Scientist: A phenylalanine set among lysines stands out at the site on our target, a DUF2922 domain-containing protein from Clostridium.

The target sequence is MEKTLSMKFIDEKGKKVNMSISEIKDDLTEEQISTLMDVILAKKAAFKLDDPLVAKDSAQIVERTVNEVYKA

The starting nanobody is QVQLVESGGGVVQAGGSLRLSCAASGSDSFRVFMAWYRQAPGNVRRLVAAILLDGITLNYEDSVRGRFTISRDNAENTVSLQMNSLKPEDTAIYYCNVRAFNFELLKASESWGQGTQVTVSS

Predicted structure:
Amino acid sequence: MEKTLSMKFIDEKGKKVNMSISEIKDDLTEEQISTLMDVILAKKAAFKLDDPLVAKDSAQIVERTVNEVYKA
Amino acid sequence: QVQLVESGGGVVQAGGSLRLSCAASGSDSFRVFMAWYRQAPGNVRRLVAAILLDGITLNYEDSVRGRFTISRDNAENTVSLQMNSLKPEDTAIYYCNVRAFNFELLKASESWGQGTQVTVSS
Repeated sequence: MEKTLSMKFIDEKGKKVNMSISEIKDDLTEEQISTLMDVILAKKAAFKLDDPLVAKDSAQIVERTVNEVYKA
Repeated sequence: QVQLVESGGGVVQAGGSLRLSCAASGSDSFRVFMAWYRQAPGNVRRLVAAILLDGITLNYEDSVRGRFTISRDNAENTVSLQMNSLKPEDTAIYYCNVRAFNFELLKASESWGQGTQVTVSS
């Protein structure tokens, strides 16, 4: 089972910016995820100035399961 | 703490190419952002290029855009800077920078390499 953390931020123009991490731990808490997003949000010198991030929007853990129903 | 080892610097003629590499190691659990900075004599250290955790979100200083390419390899915990069409004004000490996040401690950290000299002769 592969889990992906999908995080969305809001830039200064109000657009949503998505960032994702693959192969995350099964047991990340809301606090851990929110704190990571705060770290990303605070690092404005690392982003080109055309659209700085100004807020957190949301985060989702996306799980993908593949069940093979036929194999020759 | 993240420990950083830079390589790939040297002396090259104008128009030439170099590839810098930075290997990250240590106990930090997650590398949020990796970047290259440079410092020419008598100047402040300035951002050259940065790459975020998704490997897609990139930022370049205007003077290097189109000539330099930053990339990261999460499996090898490395960040690289491909420098093409080098100019004498690119002469500087290049520093690797990593910001990491420890999920268990809820703590961010920042690490710098010792620097690698790039000299571009005319």

Colleague: That is target Phe47, which the binder's CDR2 covers while CDR3 lies along a helix. Numbering runs sequentially along each chain, without an antibody scheme. All structures and outcomes here come from computation, and none from experiment.

Scientist: What happens when the binder takes F30E, A50S and E104S?

Colleague: Predicted binding is much weaker, and no reliable pose emerges. Binder Phe30 in CDR1 originally rests against target Ile21 and Leu36, while Glu104 pairs with target Lys25. Putting charge on a hydrophobic patch and removing a salt bridge could both hurt.

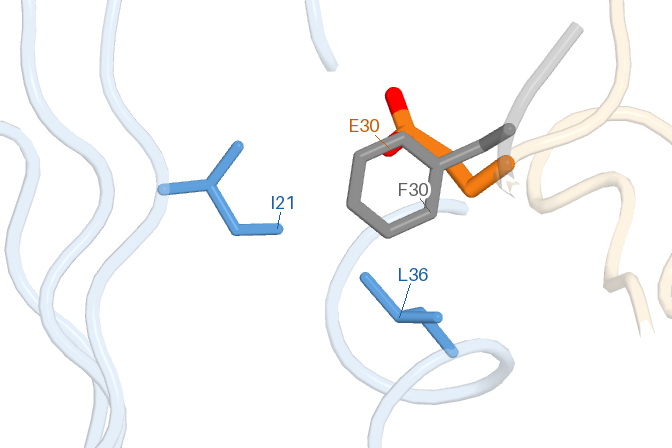
F30E overlaid on the earlier pose near target Ile21 and Leu36, with the old side chain gray, the new one orange and target residues blue. Here and below, any dashes link polar atoms that lie close in one sampled model; the text follows the consensus of the predictions, so the two can differ.

Scientist: And F30L, L52W and D54W?

Colleague: They weaken predicted binding, leaving the pose uncertain. In the starting CDR2, Leu52 sits against target Met19 and Phe47, and Asp54 grazes target Met19 and Ser20. Two tryptophans may crowd that surface.

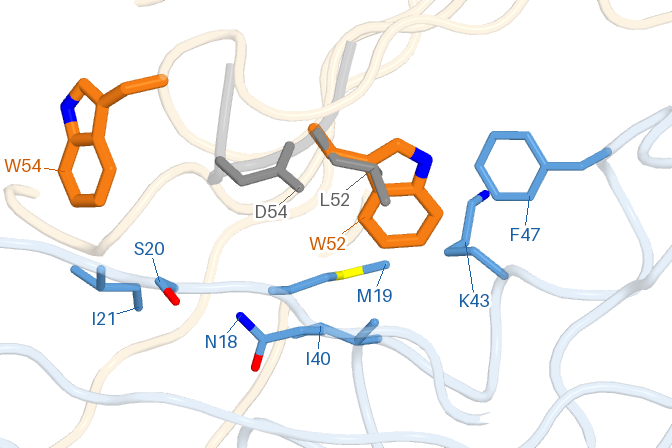
L52W and D54W near target Met19, Ser20 and Phe47.

Scientist: How about F30I, R99K and F101L?

Colleague: Predicted binding is weaker, without a dependable pose. Lysine keeps a positive charge at binder position 99, which starts beside target Lys43. Leucine offers less surface than binder Phe101, which covers target Thr35, Leu36 and Val39, but no single mutation can be blamed.

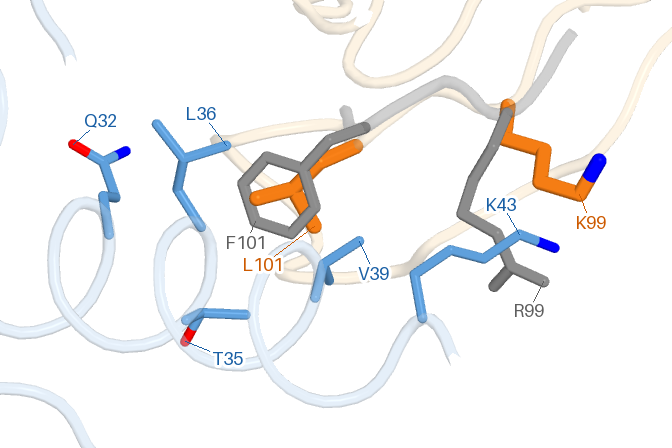
F101L and R99K near target Thr35, Leu36, Val39 and Lys43.

Scientist: What do A50I, L53I and L106Q do?

Colleague: This variant has weaker predicted binding and cannot be placed with confidence. Binder Leu53 originally meets target Ile21 and Ile40, and Leu106 lies along target Glu31, Gln32 and Thr35. Altered branching or added polarity might spoil those fits.

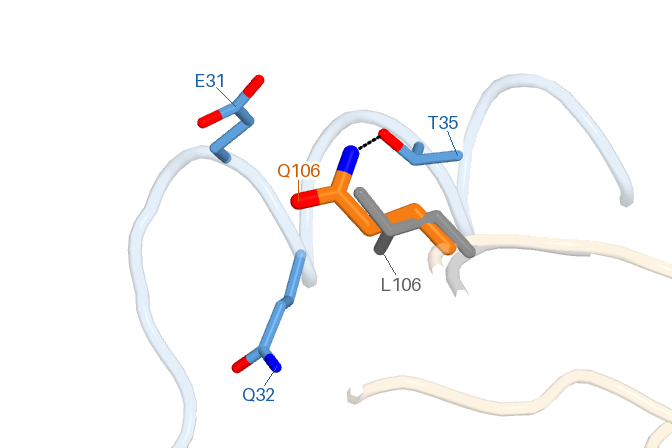
L106Q beside target Glu31, Gln32 and Thr35.

Scientist: And R99T alone?

Colleague: Predicted binding is stronger. Arg99 in the binder's CDR3 holds a positive charge close to target Lys43, whereas threonine hydrogen-bonds to that lysine and still nestles against it. Relieving the repulsion probably helps, although binder Asn59 loses its hydrogen bond to the backbone of target Ala46. This becomes the best design so far.

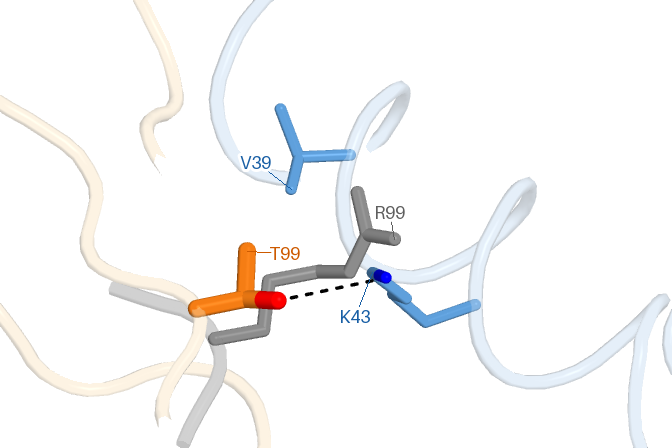
R99T beside target Val39 and Lys43.

Scientist: With Thr99 in the binder, what about F30R, F33N and L58I?

Colleague: Predicted binding becomes much weaker, and the pose is doubtful. Binder Phe30 leans on target Ile21 in the best design so far, and Phe33 on target Lys43 and Phe47. Replacing both CDR1 rings with polar groups plausibly sacrifices hydrophobic contact.

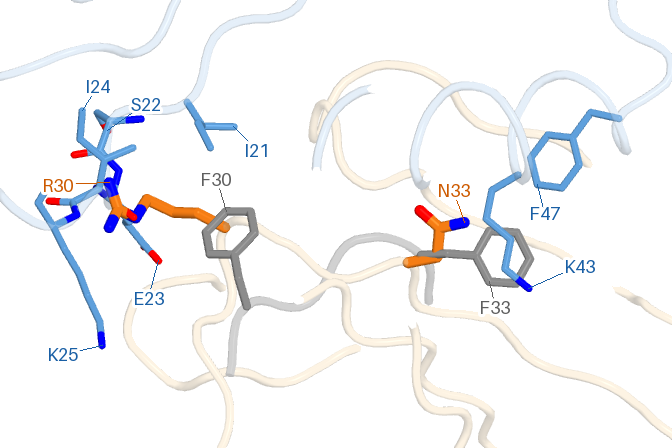
F33N and F30R overlaid on the earlier pose near target Ile21, Lys43 and Phe47.

Scientist: Does N102D matter?

Colleague: Predicted binding is essentially unchanged. Neither asparagine nor aspartate at this CDR3 position keeps a lasting contact with the target, so the new charge seems to lack a partner. The binder keeps Asn102.

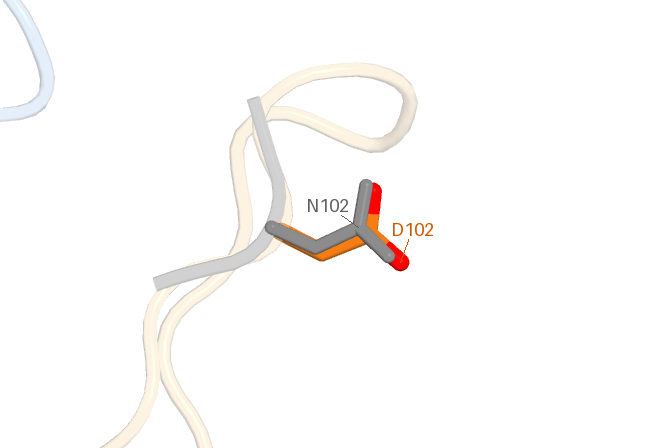
N102D, with no target residue near enough to show.

Scientist: What about V32P, F101H and F103G?

Colleague: They give much weaker predicted binding and no trustworthy pose. Before the change, binder Val32 contacts target Val39 and Ile40, while Phe103 covers target Leu28, Gln32 and Leu36. Glycine removes that ring and histidine makes binder position 101 more polar, probably eroding the helix contact. Proline may also distort CDR1.

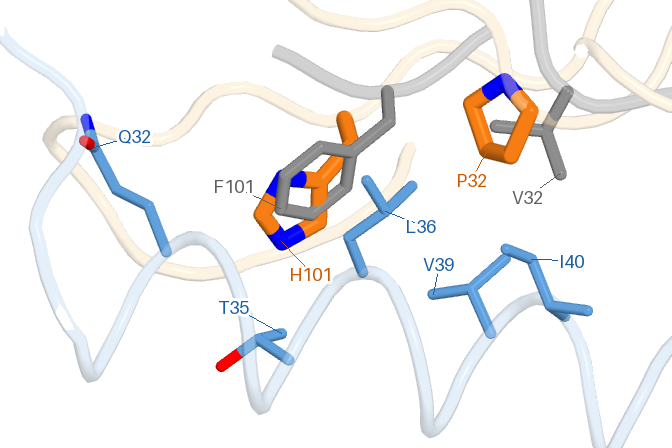
F101H and V32P near target Thr35, Leu36, Val39 and Ile40.

Scientist: And T57N?

Colleague: It leaves predicted binding about the same. Binder Thr57 in CDR2 only brushes target Met19, Lys44 and Leu49, and asparagine stays just as loosely near Met19 and Lys44. The mutation is not adopted here.

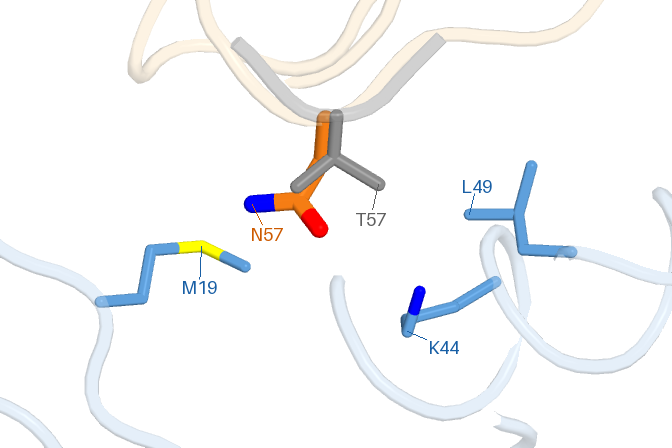
T57N near target Met19, Lys44 and Leu49.

Scientist: How does F103W fare?

Colleague: There is little change in predicted binding. Tryptophan preserves the contacts with target Leu28, Gln32 and Leu36, including a hydrogen bond from the binder's backbone to Gln32, and also reaches target Lys25. The larger ring appears tolerated without benefit, so binder Phe103 stays.

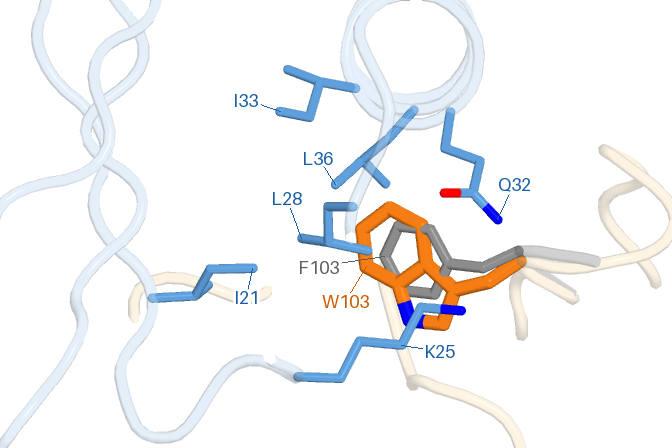
F103W among target Lys25, Leu28, Gln32 and Leu36.

Scientist: What if F30Y, L53F and T57N come together?

Colleague: Predicted binding is much stronger, and all three are carried forward with R99T. Binder Phe53 retains leucine's contacts with target Ile21 and Ile40 and extends to Met7 and Met19, whose flexible, nonpolar side chains suit an aromatic ring. Binder Asn57 now hydrogen-bonds to target Lys44, while Tyr30 still rests on target Ile21. Fuller packing at position 53 is a plausible contributor, but it is not isolated. Since T57N alone changes little, its new bond may depend on the accompanying mutations.

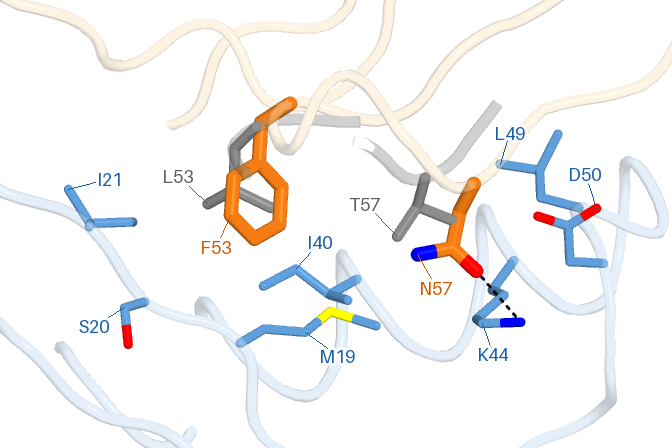
L53F and T57N near target Met19, Ile21, Ile40 and Lys44.

Scientist: From there, what do I56V, T99S and E104Y do?

Colleague: Predicted binding is weaker. Binder Ser99 keeps the hydrogen bond to target Lys43 but loses threonine's close packing, so the missing methyl group may matter. Binder positions 56 and 104 only skim the target before and after, though their effects cannot be excluded.

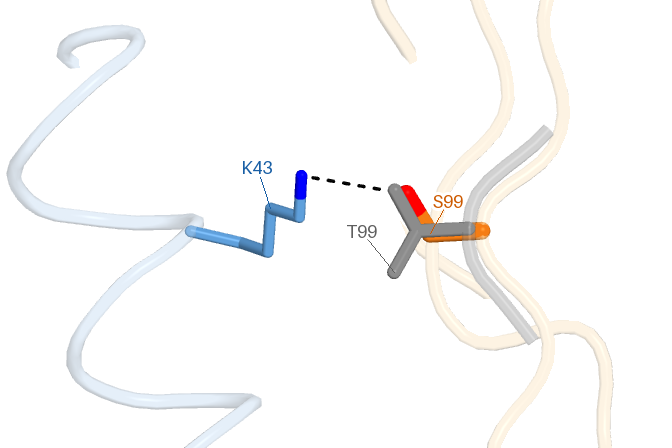
T99S beside target Lys43.

Scientist: And F53I, L58V and F101S?

Colleague: The result is much weaker predicted binding. Binder Ile53 holds on to target Ile21 but loses Met7, Met19 and Ile40, and binder Ser101 retains only target Leu36. The hydrogen bonds from binder Leu58's backbone to target Asp50 also disappear with valine. Any of these losses could contribute.

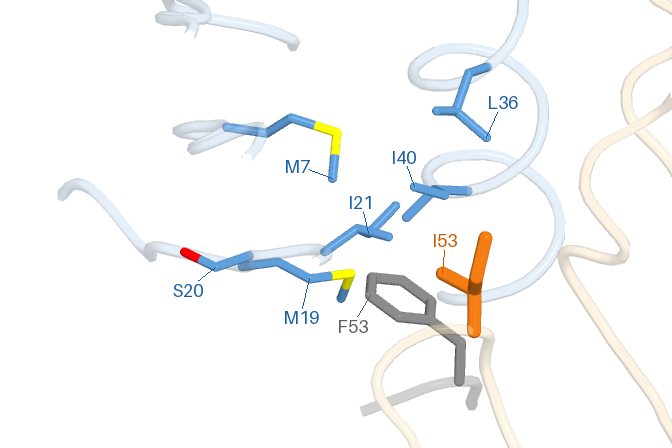
F53I among target Met7, Met19, Ile21 and Ile40.

Scientist: What about F53W, N57K and F101V?

Colleague: Predicted binding comes out much weaker. Binder Trp53 keeps phenylalanine's partners and adds a hydrogen bond to the backbone of target Ser20. However, binder Lys57 loses the link to target Lys44, perhaps through charge repulsion, and Val101 no longer reaches target Thr35. Tryptophan itself may therefore not be the cause.

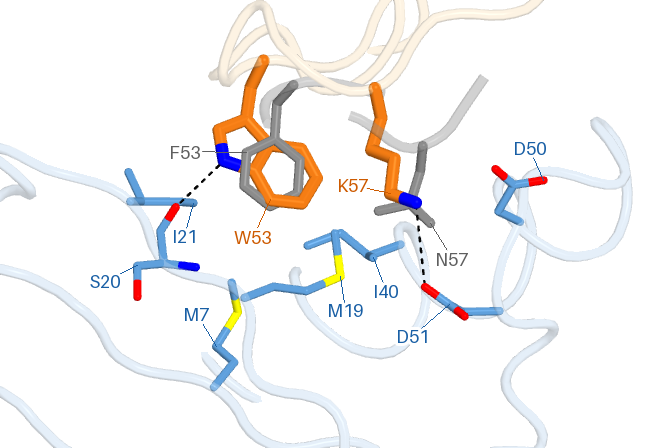
F53W and N57K near target Met7, Met19, Ser20, Ile21 and Asp50.

Scientist: And L106F by itself?

Colleague: It makes predicted binding much weaker. Both side chains at this CDR3 position lie against target Glu31, Gln32 and Thr35, so the contacts do not explain the drop. A rigid ring may simply fit this helix surface less well.

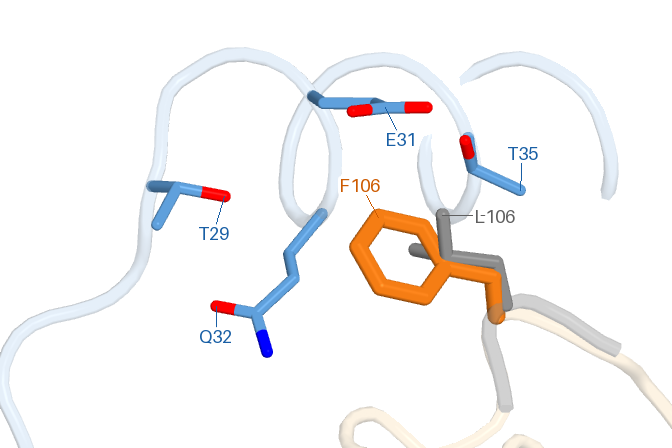
L106F beside target Glu31, Gln32 and Thr35.

Scientist: What does F33S do?

Colleague: It weakens predicted binding. Binder Phe33 spans target Lys43, Phe47 and Leu49, whereas serine reaches only Phe47. Nearby binder residues gain contacts, but apparently not enough to replace the ring.

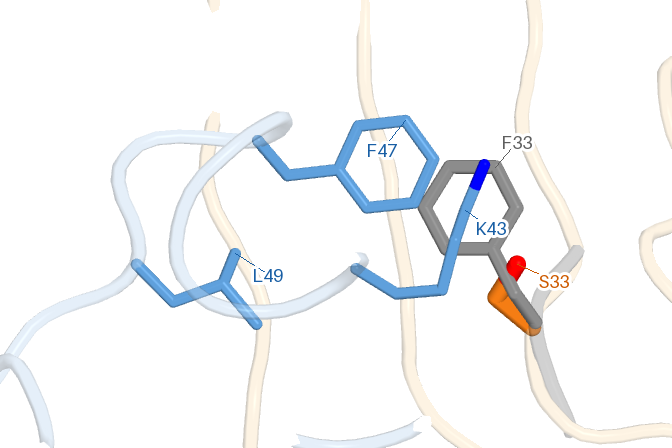
F33S near target Lys43, Phe47 and Leu49.

Scientist: Which design is best overall?

Colleague: The one carrying F30Y, L53F, T57N and R99T. Its predicted binding is much stronger than the starting nanobody's, and its interface is modelled with confidence.

Its sequence is QVQLVESGGGVVQAGGSLRLSCAASGSDSYRVFMAWYRQAPGNVRRLVAAILFDGINLNYEDSVRGRFTISRDNAENTVSLQMNSLKPEDTAIYYCNVTAFNFELLKASESWGQGTQVTVSS

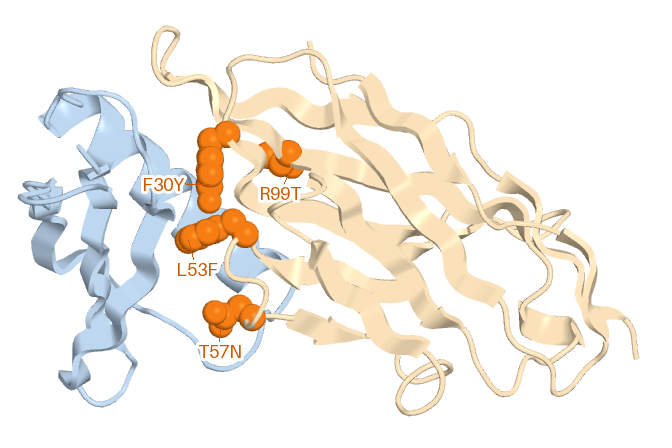
The final complex, with the target pale blue, the binder pale orange and side chains that differ from the start as orange spheres.

Scientist: So what does this target want from a binder?

Colleague: The predictions favor hydrophobic coverage with neutral polar partners for the lysines. Binder Phe53 covers target Met7, Met19, Ile21 and Ile40, with Tyr30 also on Ile21, while binder Phe33 spans target Lys43, Phe47 and Leu49. Along the target helix from Glu31 to Val39, the favored binder residues are phenylalanine at 101, phenylalanine or tryptophan at 103, and leucine at 106.

Binder Thr99 and Asn57 hydrogen-bond to target Lys43 and Lys44 respectively, and binder Leu58 and Asn59 tie CDR2 to target Phe47, Lys48 and Asp50 through hydrogen bonds involving the backbone. The predictions argue against positive charge facing those lysines, serine at binder position 33 and phenylalanine at 106. Shrinking the rings at 53 and 101 or putting charge at 30 also looks unfavorable, though that evidence comes only from combined mutations.